# Reading a Nanobody Interface, Mutation by Mutation

The target is a mechanosensitive ion channel from Methanoculleus, possibly one domain of it: MVTLPNSKVSSSVIVNYALPDVKLKIKIPISAAYGSDIKRVKEILIEIGCEAAARSKYVLSDPAPSAYFLEFGASSLDFMLIIWARAFNLAWDVQDYVNTRVYERFAEEGIEIPFPQMDVHMRE

The binder is a nanobody, which starts as: QVQLQESGGGLVQAGGSLRLSCTVSGRTSNIYAMGWFRQAAGKGREFVAAMYLLSGRTYHTDSVKGRFTISKDSAKNTMYLQMNSLKPEDTAVYYCAHLLFISGSGSDSEADNWGQGTQVTVSS

Backbone model:
């Protein structure tokens, strides 16, 4: 650990070094059904991230929220919303808000939340 | 700080049309939702229409659905309200607003910044 010995605030070092997690990532996985519009899903997720930032002084607006399409999952298109925060202990509250808003916005936009999928092979 | 300036108001006969404009300036990087509200003389401010700027999702209050259309021109940093089939009941001061949240009905939407307002008067 590197700390400045001066009791006066060293504007360049002390707060950032005290625990370099001043900016913490909150990673929120979200899935949408196959057939969903990937660009539209990302746009909705970013908008919800912006809402989360506006609602909490601990969620940062800079860096801005970002959304990624990560992979073709077994039953879903799998995305990640990344939001930045000052405090990690708020992750559950932020995730709860985001998941609730995703549920509401997907319903409004006609984006399906995926069901478990499996290949059904009929005998015959 | 975001700065909002409305224009396009005026006097129009019932059945006529107007297009209101809201030009956005200042710190625009954090703007993700915008809306229109109106206030008739002696009444509270009421929601008219809103949109999320990234996804393009729009919301309109029931009394203006089919007659008013919210839209944007991102290149000009301008939001519009096209008002058709105007009625005397539409007479009000119209305000554009930067929104922190848009409810599904619009009525619980939260605004943090407002324009100066533009008068729309619909004569019979």
């Amino acid at each position: 650990m590197v700390t400045l010995p001066n009791s006066k605030v060293s504007s360049s070092v002390i707060v950032n070094y005290a625990l370099p997690d001043v900016k913490l990532k909150i990673k929120i996985p979200i899935s949408a059904a196959y057939g969903s519009d990937i660009k539209r899903v990302k746009e909705i997720l970013i908008e919800i991230g912006c809402e989360a930032a506006a609602r909490s002084k601990y969620v940062l607006s800079d860096p801005a929220p970002s959304a990624y399409f990560l992979e073709f999952g077994a039953s879903s298109l799998d995305f990640m919303l990344i939001i930045w925060a000052r405090a990690f202990n708020l992750a559950w509250d932020v995730q709860d808000y985001v998941n609730t808003r995703v549920y509401e916005r997907f319903a409004e936009e006609g984006i399906e939340i995926p069901f478990p999928q499996m290949d059904v092979h009929m005998r015959e | 700080q975001v700065q909002l300036q409305e224009s396009g108001g005026g006097l129009v006969q019932a059945g006529g049309s107007l297009r209101l404009s809201c030009t956005v300036s200042g710190r625009t990087s954090n703007i993700y939702a915008m809306g229109w509200f109106r206030q008739a003389a002696g009444k509270g401010r009421e929601f008219v229409a809103a949109m999320y700027l990234l996804s393009g999702r729009t919301y309109h209050t029931d009394s203006v659905k089919g007659r008013f259309t919210i839209s944007k021109d991102s290149a000009k940093n301008t939001m519009y309200l096209q008002m058709n089939s105007l009625k005397p009941e539409d007479t009000a001061v119209y305000y554009c607003a930067h929104l922190l949240f848009i409810s599904g009905s619009g009525s619980d939407s939260e605004a943090d910044n407002w324009g100066q307002g533009t008068q729309v008067t619909v004569s019979s």

Residues are numbered sequentially along each chain, not by an antibody scheme. Every structure here is a computed model, and every binding outcome is derived from how those modelled interfaces score; nothing has been measured.

The site lies mostly on target helices. It mixes acidic residues (E43, E47, E51, E108, E109) with basic ones (R55, R101, R105), and has small or greasy patches at I46, C50 and A54. Target S61 sits in a loop nearby.

In the starting model, CDR2 makes most of the contacts. Binder Y52 packs on target E47 and R105 and hydrogen-bonds to E51 and R101. Binder L54 and S55 meet the E47 region, while R57 and Y59 reach E108. From CDR1, Y32 covers C50 and E51. From CDR3, L100 touches A54 and F101 lies on R101.

Each trial changes the baseline, meaning the best design so far. Try to answer each question before reading on.

## Trial 1: Y to R at position 52

In which direction does the Y to R mutation at position 52, in CDR2, shift affinity for the target?

Result: Downward; affinity is predicted to drop by a large margin, so the baseline stays as it is.

Y52 packs on target E47 and R105 and hydrogen-bonds to E51 and R101. With R52, the model finds no placement it can trust, so no replacement contacts can be read. A likely factor is charge: arginine brings a positive group to a spot already lined by the target's own R101 and R105.

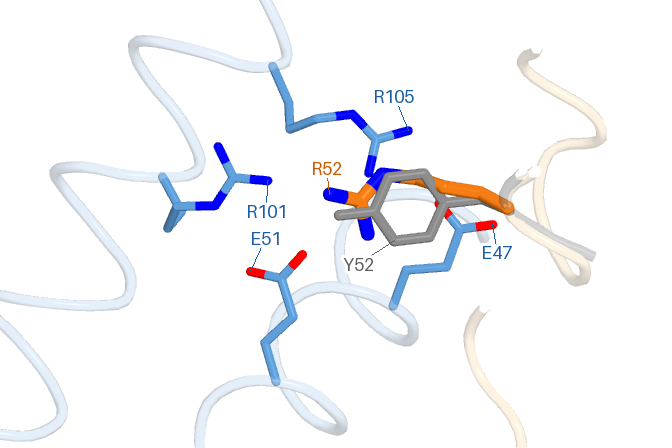
Y to R at position 52, laid onto the earlier design's pose, with the old side chain in gray, the new one in orange and target E47, E51, R101 and R105 in blue. The close-ups each come from a single predicted structure, whose polar contacts are dashed; some don't hold up in repeat predictions, and the text doesn't count them.

## Trial 2: Y to S at position 32

Is the Y to S variant at position 32, in CDR1, affinity-enhancing, affinity-reducing or neutral toward the target?

Result: Affinity-reducing, and strongly so, by prediction. The baseline is unchanged.

Y32 lies against target C50 and E51. Serine is far smaller and has no aromatic ring, so it probably cannot cover the same surface. The model no longer settles on a dependable binding pose.

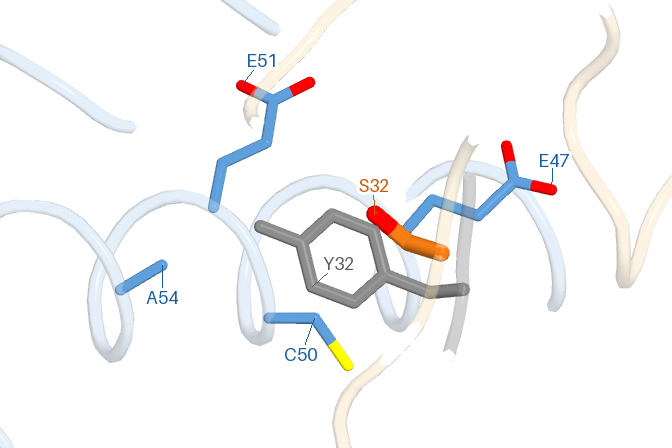
Y to S at position 32, with target E47, C50, E51 and A54.

## Trial 3: Y to H at position 52

Does the Y to H variant at position 52 bind the target more tightly or more loosely than the baseline does?

Result: Far more loosely, unfortunately, as the model predicts it. The baseline keeps Y52.

Histidine is also a ring, and usually an uncharged one, yet the pose again becomes unreliable. Charge repulsion alone therefore may not account for both failures here. What R52 and H52 share is the loss of tyrosine's phenol, a larger aromatic group that is also polar, and that loss is the more economical inference.

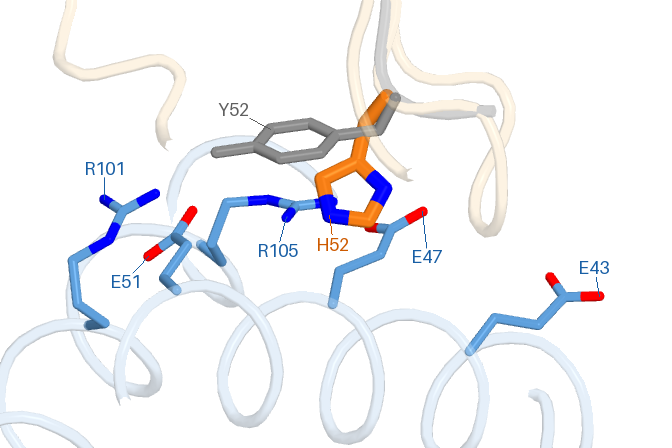
Y to H at position 52, laid onto the earlier design's pose, with target E43, E47, E51, R101 and R105.

## Trial 4: S to T at position 55

Is the S to T mutation at position 55, in CDR2, a gain, a loss or neutral with respect to binding?

Result: A predicted loss, clear but not among the largest kind. S55 remains in the baseline.

S55 hydrogen-bonds to target E47 through both its backbone and its side chain. T55 keeps a hydrogen bond to E47 and adds packing on E43, I46 and E47, but the backbone bond goes and the whole pose shifts. Binder Y52 loses its hydrogen bond to R101 and its packing on R105, and binder R57 ends up near target R40, a like charge. Threonine's extra bulk may be what displaces the loop.

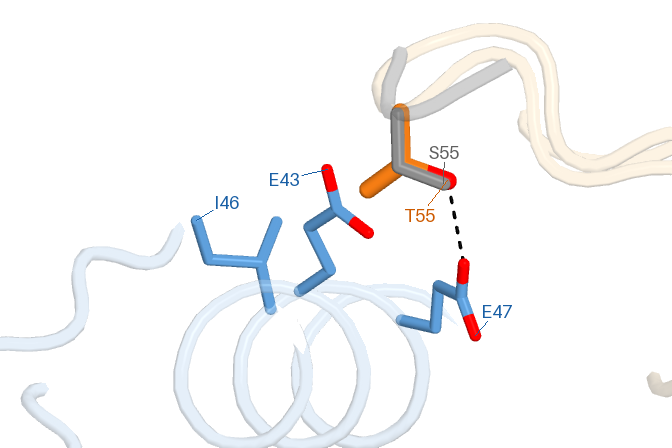
S to T at position 55, with the old binder laid onto the new pose and target E43, I46 and E47 drawn.

## Trial 5: L to R at position 100

Is the L to R variant at position 100, in CDR3, likely to gain or lose affinity for the target?

Result: Likely to gain affinity, according to the model. R100 is carried forward into the baseline.

L100 packs on target A54, and R100 does the same. No new contact appears, so the listed interactions do not explain the improvement. They show only that a long, charged side chain can take leucine's place against this small residue.

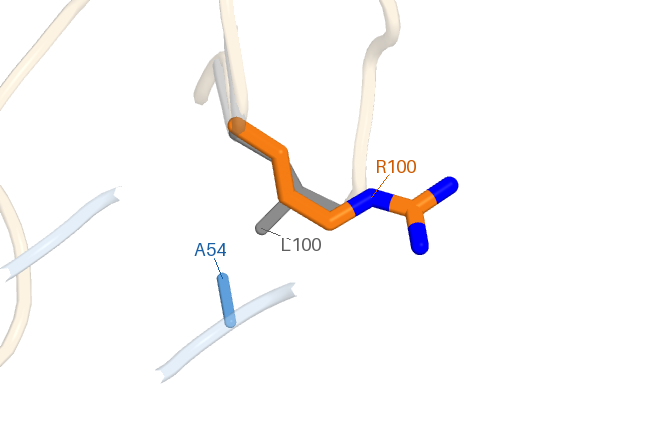
L to R at position 100, with target A54.

## Trial 6: I to A at position 31

In which direction does the I to A mutation at position 31, in CDR1, shift affinity for the target?

Result: Downward, with a large predicted drop. The baseline keeps I31.

I31 has no steady contact with the target, so there is no direct interaction to lose. Even so, the variant gives no pose worth trusting. Alanine is a much smaller hydrophobic residue, and it may support the binder's own loop less well; the contacts themselves cannot confirm this.

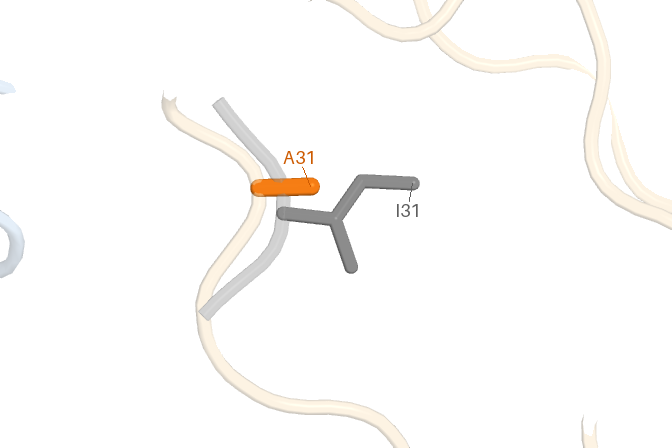
I to A at position 31, with no target residue close enough to be drawn.

## Trial 7: L to M at position 99

Is the L to M variant at position 99, in CDR3, affinity-enhancing, affinity-reducing or neutral?

Result: Affinity-enhancing, by prediction. M99 joins R100 in the baseline.

Neither L99 nor M99 steadily touches the target. The changes are at its neighbors: binder F101 moves its packing from target R101 to E51, and binder R100 no longer packs on A54. That is one contact gained against two lost, so the contacts leave the benefit unexplained. Leucine and methionine are both hydrophobic, which makes this a modest chemical change.

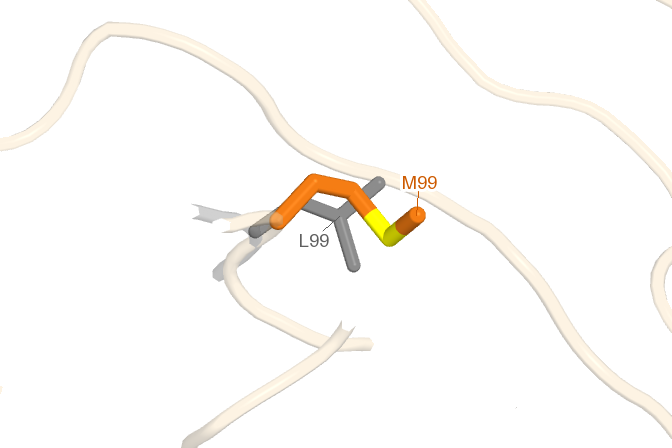
L to M at position 99, with no target residue close enough to be drawn.

## Trial 8: N to S at position 30

Does the N to S variant at position 30, in CDR1, bind more tightly or more loosely than the baseline?

Result: Neither; it is predicted to bind about as well. The baseline keeps N30.

N30 only grazes target S61, and S30 has no lasting contact there. Both side chains are small and polar, and with so slight a contact at stake, little probably depends on the swap in this model.

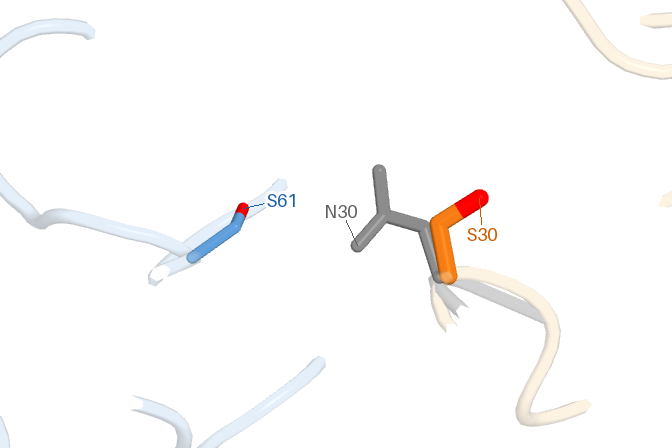
N to S at position 30, with target S61.

## Trial 9: G to T at position 106

Is the G to T mutation at position 106, in CDR3, a gain, a loss or neutral with respect to binding?

Result: Neutral, as predicted. G106 stays in the baseline.

Position 106 does not contact the target before or after the change. Elsewhere, the backbone hydrogen bond from binder L54 to target E47 disappears, apparently at little cost. Threonine is bulkier than glycine, but in this baseline the loop seems to tolerate it.

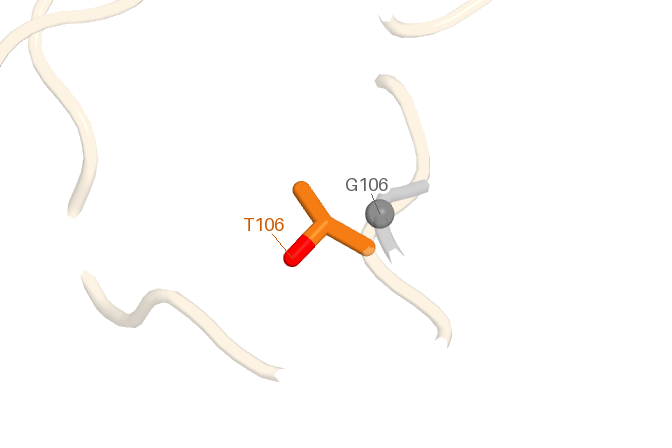
G to T at position 106, with no target residue close enough to be drawn.

## Trial 10: I to R at position 102

Is the I to R variant at position 102, in CDR3, likely to gain or lose affinity for the target?

Result: Likely to lose affinity, and by a wide predicted margin. I102 stays.

I102 makes only slight contact with target E51 and R101. With R102, the model cannot place the binder with confidence. The new positive charge would sit near target R101, so repulsion is a reasonable suspicion. The contrast with position 100 is useful: an arginine accepted at one CDR3 position is not automatically accepted two residues away.

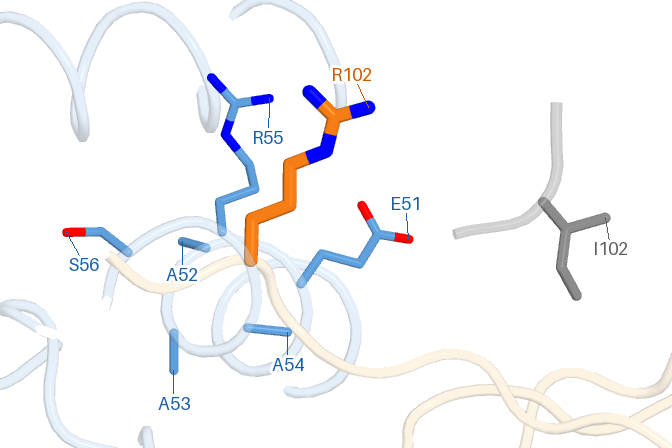
I to R at position 102, laid onto the earlier design's pose, with target E51, A52, A53, A54, R55 and S56.

## Trial 11: S to G at position 107

In which direction does the S to G mutation at position 107, in CDR3, shift affinity for the target?

Result: Upward; affinity is predicted to rise. G107 enters the baseline alongside M99 and R100.

Position 107 itself never steadily touches the target. Around it, binder R57 gains a salt bridge with target E108, and R100 packs on A54 and hydrogen-bonds to its backbone. In exchange, Y52 loses its contacts with E51, and L54 loses its backbone bond to E47. Glycine is the smallest and most flexible residue, which may let CDR3 settle differently.

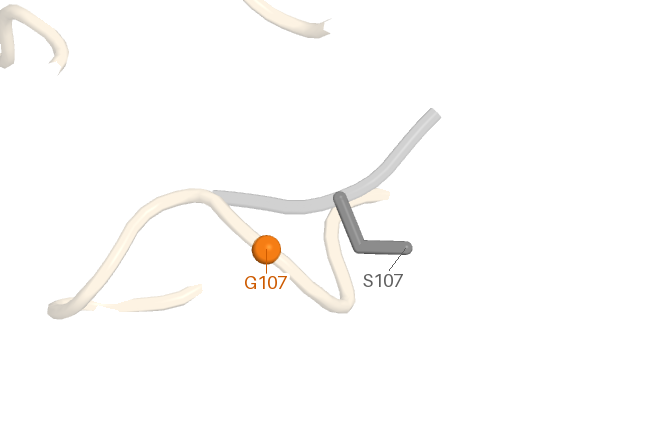
S to G at position 107, with no target residue close enough to be drawn.

## Trial 12: E to D at position 110

Is the E to D variant at position 110, in CDR3, affinity-enhancing, affinity-reducing or neutral?

Result: Affinity-reducing, with a large predicted effect. The baseline keeps E110.

E110 forms a salt bridge with target R55. Aspartate carries the same charge on a shorter side chain, and D110 makes no steady contact, so reach is the likely problem. Binder R57 also trades its salt bridge with E108 for a hydrogen bond to that residue's backbone.

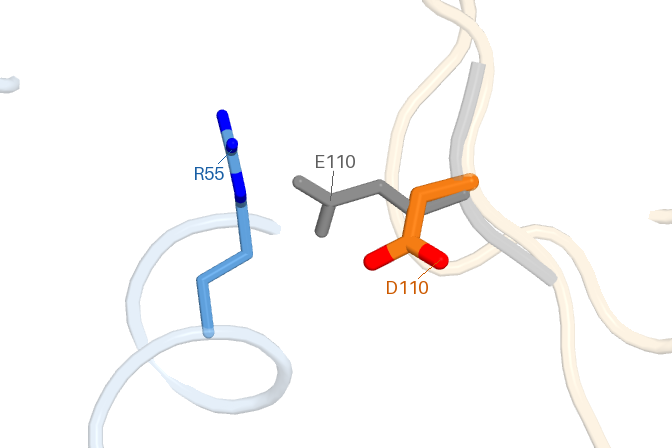
E to D at position 110, with target R55.

## Trial 13: L to P at position 54

Does the L to P variant at position 54, in CDR2, bind more tightly or more loosely than the baseline?

Result: Much more loosely, by the model's prediction. L54 is retained.

L54 packs on target E43 and I46. Proline is smaller and its ring makes the backbone rigid, so it may suit neither the contact nor the loop. No credible pose emerges, which leaves the exact cause open.

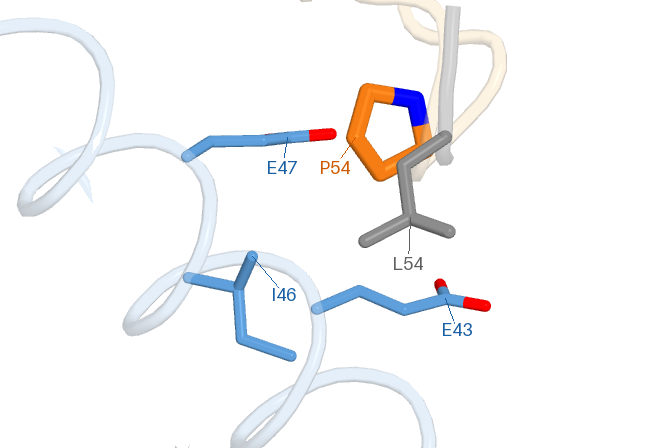
L to P at position 54, laid onto the earlier design's pose, with target E43, I46 and E47.

## Trial 14: S to A at position 109

Is the S to A mutation at position 109, in CDR3, a gain, a loss or neutral with respect to binding?

Result: A loss, predicted to be large. S109 stays in the baseline.

Neither side chain steadily touches the target. Y32 gains packing on A54, and Y52 regains its contacts with E51, but R57 loses its salt bridge with E108, R100 its packing on A54, and F101 its packing on R55. Alanine lacks serine's hydroxyl, which may matter inside the binder; the contacts do not settle it.

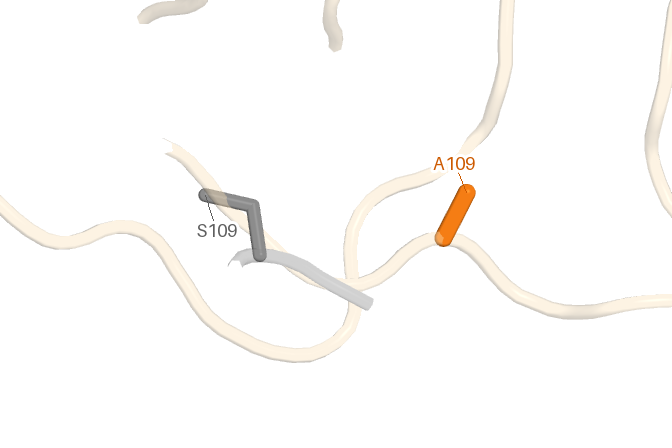
S to A at position 109, with the old binder laid onto the new pose and no target residue close enough to be drawn.

## Trial 15: G to T at position 106, with G107 present

Is G to T at position 106, now made in a baseline that carries G107, likely to gain or lose affinity?

Result: Likely to lose affinity, with a large predicted drop. G106 stays.

The same mutation was neutral before G107 arrived. Here R57 gives up its salt bridge with E108 for a hydrogen bond to that residue's backbone, and R100 loses its hydrogen bond to the backbone of A54. Both lost contacts had appeared with G107, so the bulkier threonine may undo that arrangement.

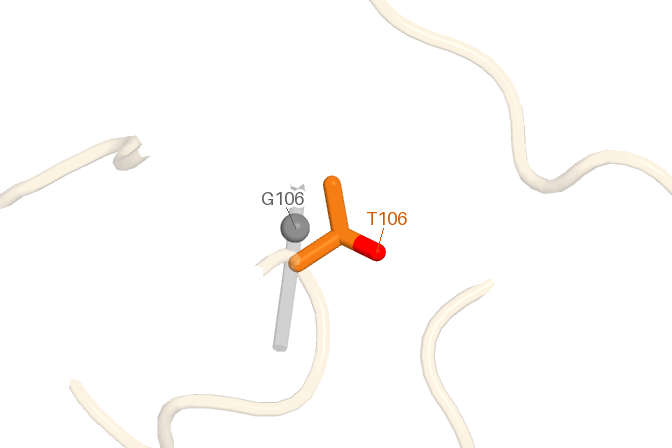
G to T at position 106 in the later baseline, with no target residue close enough to be drawn.

## Trial 16: Y to V at position 32

In which direction does the Y to V mutation at position 32 shift affinity for the target?

Result: Downward, and far, by prediction. Y32 stays.

V32 still packs on target C50 and E51, and adds E47. Y52 even gains a hydrogen bond to E51. However, R57 loses its salt bridge with E108, and R100 its bond to the backbone of A54. Valine is hydrophobic and serine is polar, yet both fail here; what they both lack is tyrosine's large aromatic ring.

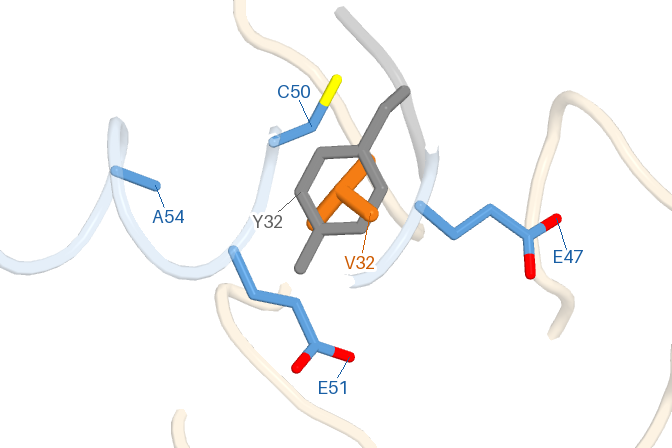
Y to V at position 32, with target E47, C50, E51 and A54.

## Trial 17: E to Q at position 110

Is the E to Q variant at position 110 affinity-enhancing, affinity-reducing or neutral toward the target?

Result: Affinity-reducing, strongly so in the prediction. The baseline keeps E110.

Glutamine is about as long as glutamate but uncharged, and the salt bridge with target R55 is gone. Binder F101 also stops packing on E51 and R55. New hydrogen bonds from Y52 to E51 and from R57 to the backbone of E108 do not make up for this. Together with E to D, the result suggests that both charge and length matter.

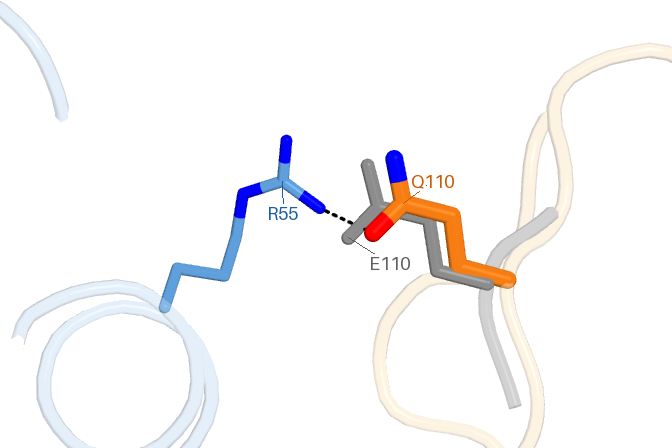
E to Q at position 110, with target R55.

## The best design

The overall best carries L to R at position 100, L to M at position 99 and S to G at position 107. It is predicted to bind far better than the start: QVQLQESGGGLVQAGGSLRLSCTVSGRTSNIYAMGWFRQAAGKGREFVAAMYLLSGRTYHTDSVKGRFTISKDSAKNTMYLQMNSLKPEDTAVYYCAHMRFISGSGGDSEADNWGQGTQVTVSS

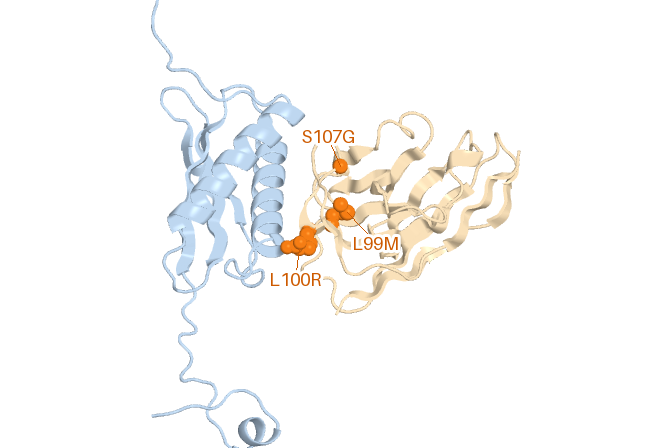
The whole final complex, with the target in pale blue, the binder in pale orange and the side chains that differ from the start shown as orange spheres.

## What this target wants from a binder

The predictions favor an aromatic, polar tyrosine at binder positions 32 and 52. Y32 covers target C50 and E51; Y52 packs on E47 and R105. Every replacement tried at either position is predicted to be much worse.

At position 54, they favor a flexible hydrophobic side chain against E43 and I46, and proline is best avoided. At position 55, a small serine bonded to E47 does better than threonine. R57 and Y59 meet the acidic E108 end of the site, with R57 also pairing with E109, but neither was varied, so their importance is inferred from contacts alone.

In CDR3, position 110 calls for a side chain both negative and long enough to reach target R55. Arginine is favored at 100, where it meets A54, but not at 102, close to target R101. F101, also untested, packs on E51, R55 and R101 in the final model.

Some positions matter without touching the target. The predictions favor I31 over alanine, M99 over leucine, S109 over alanine and G107 over serine, for reasons the contacts do not fully show. M99 and G107 were each judged only on top of earlier changes, so their value in the starting design is unknown. Position 106 shows why that matters: threonine is harmless in one baseline and costly in the next. Serine at position 30 was neutral in an earlier baseline, but N30 hydrogen-bonds to S61 in the final model, so that swap deserves a fresh check.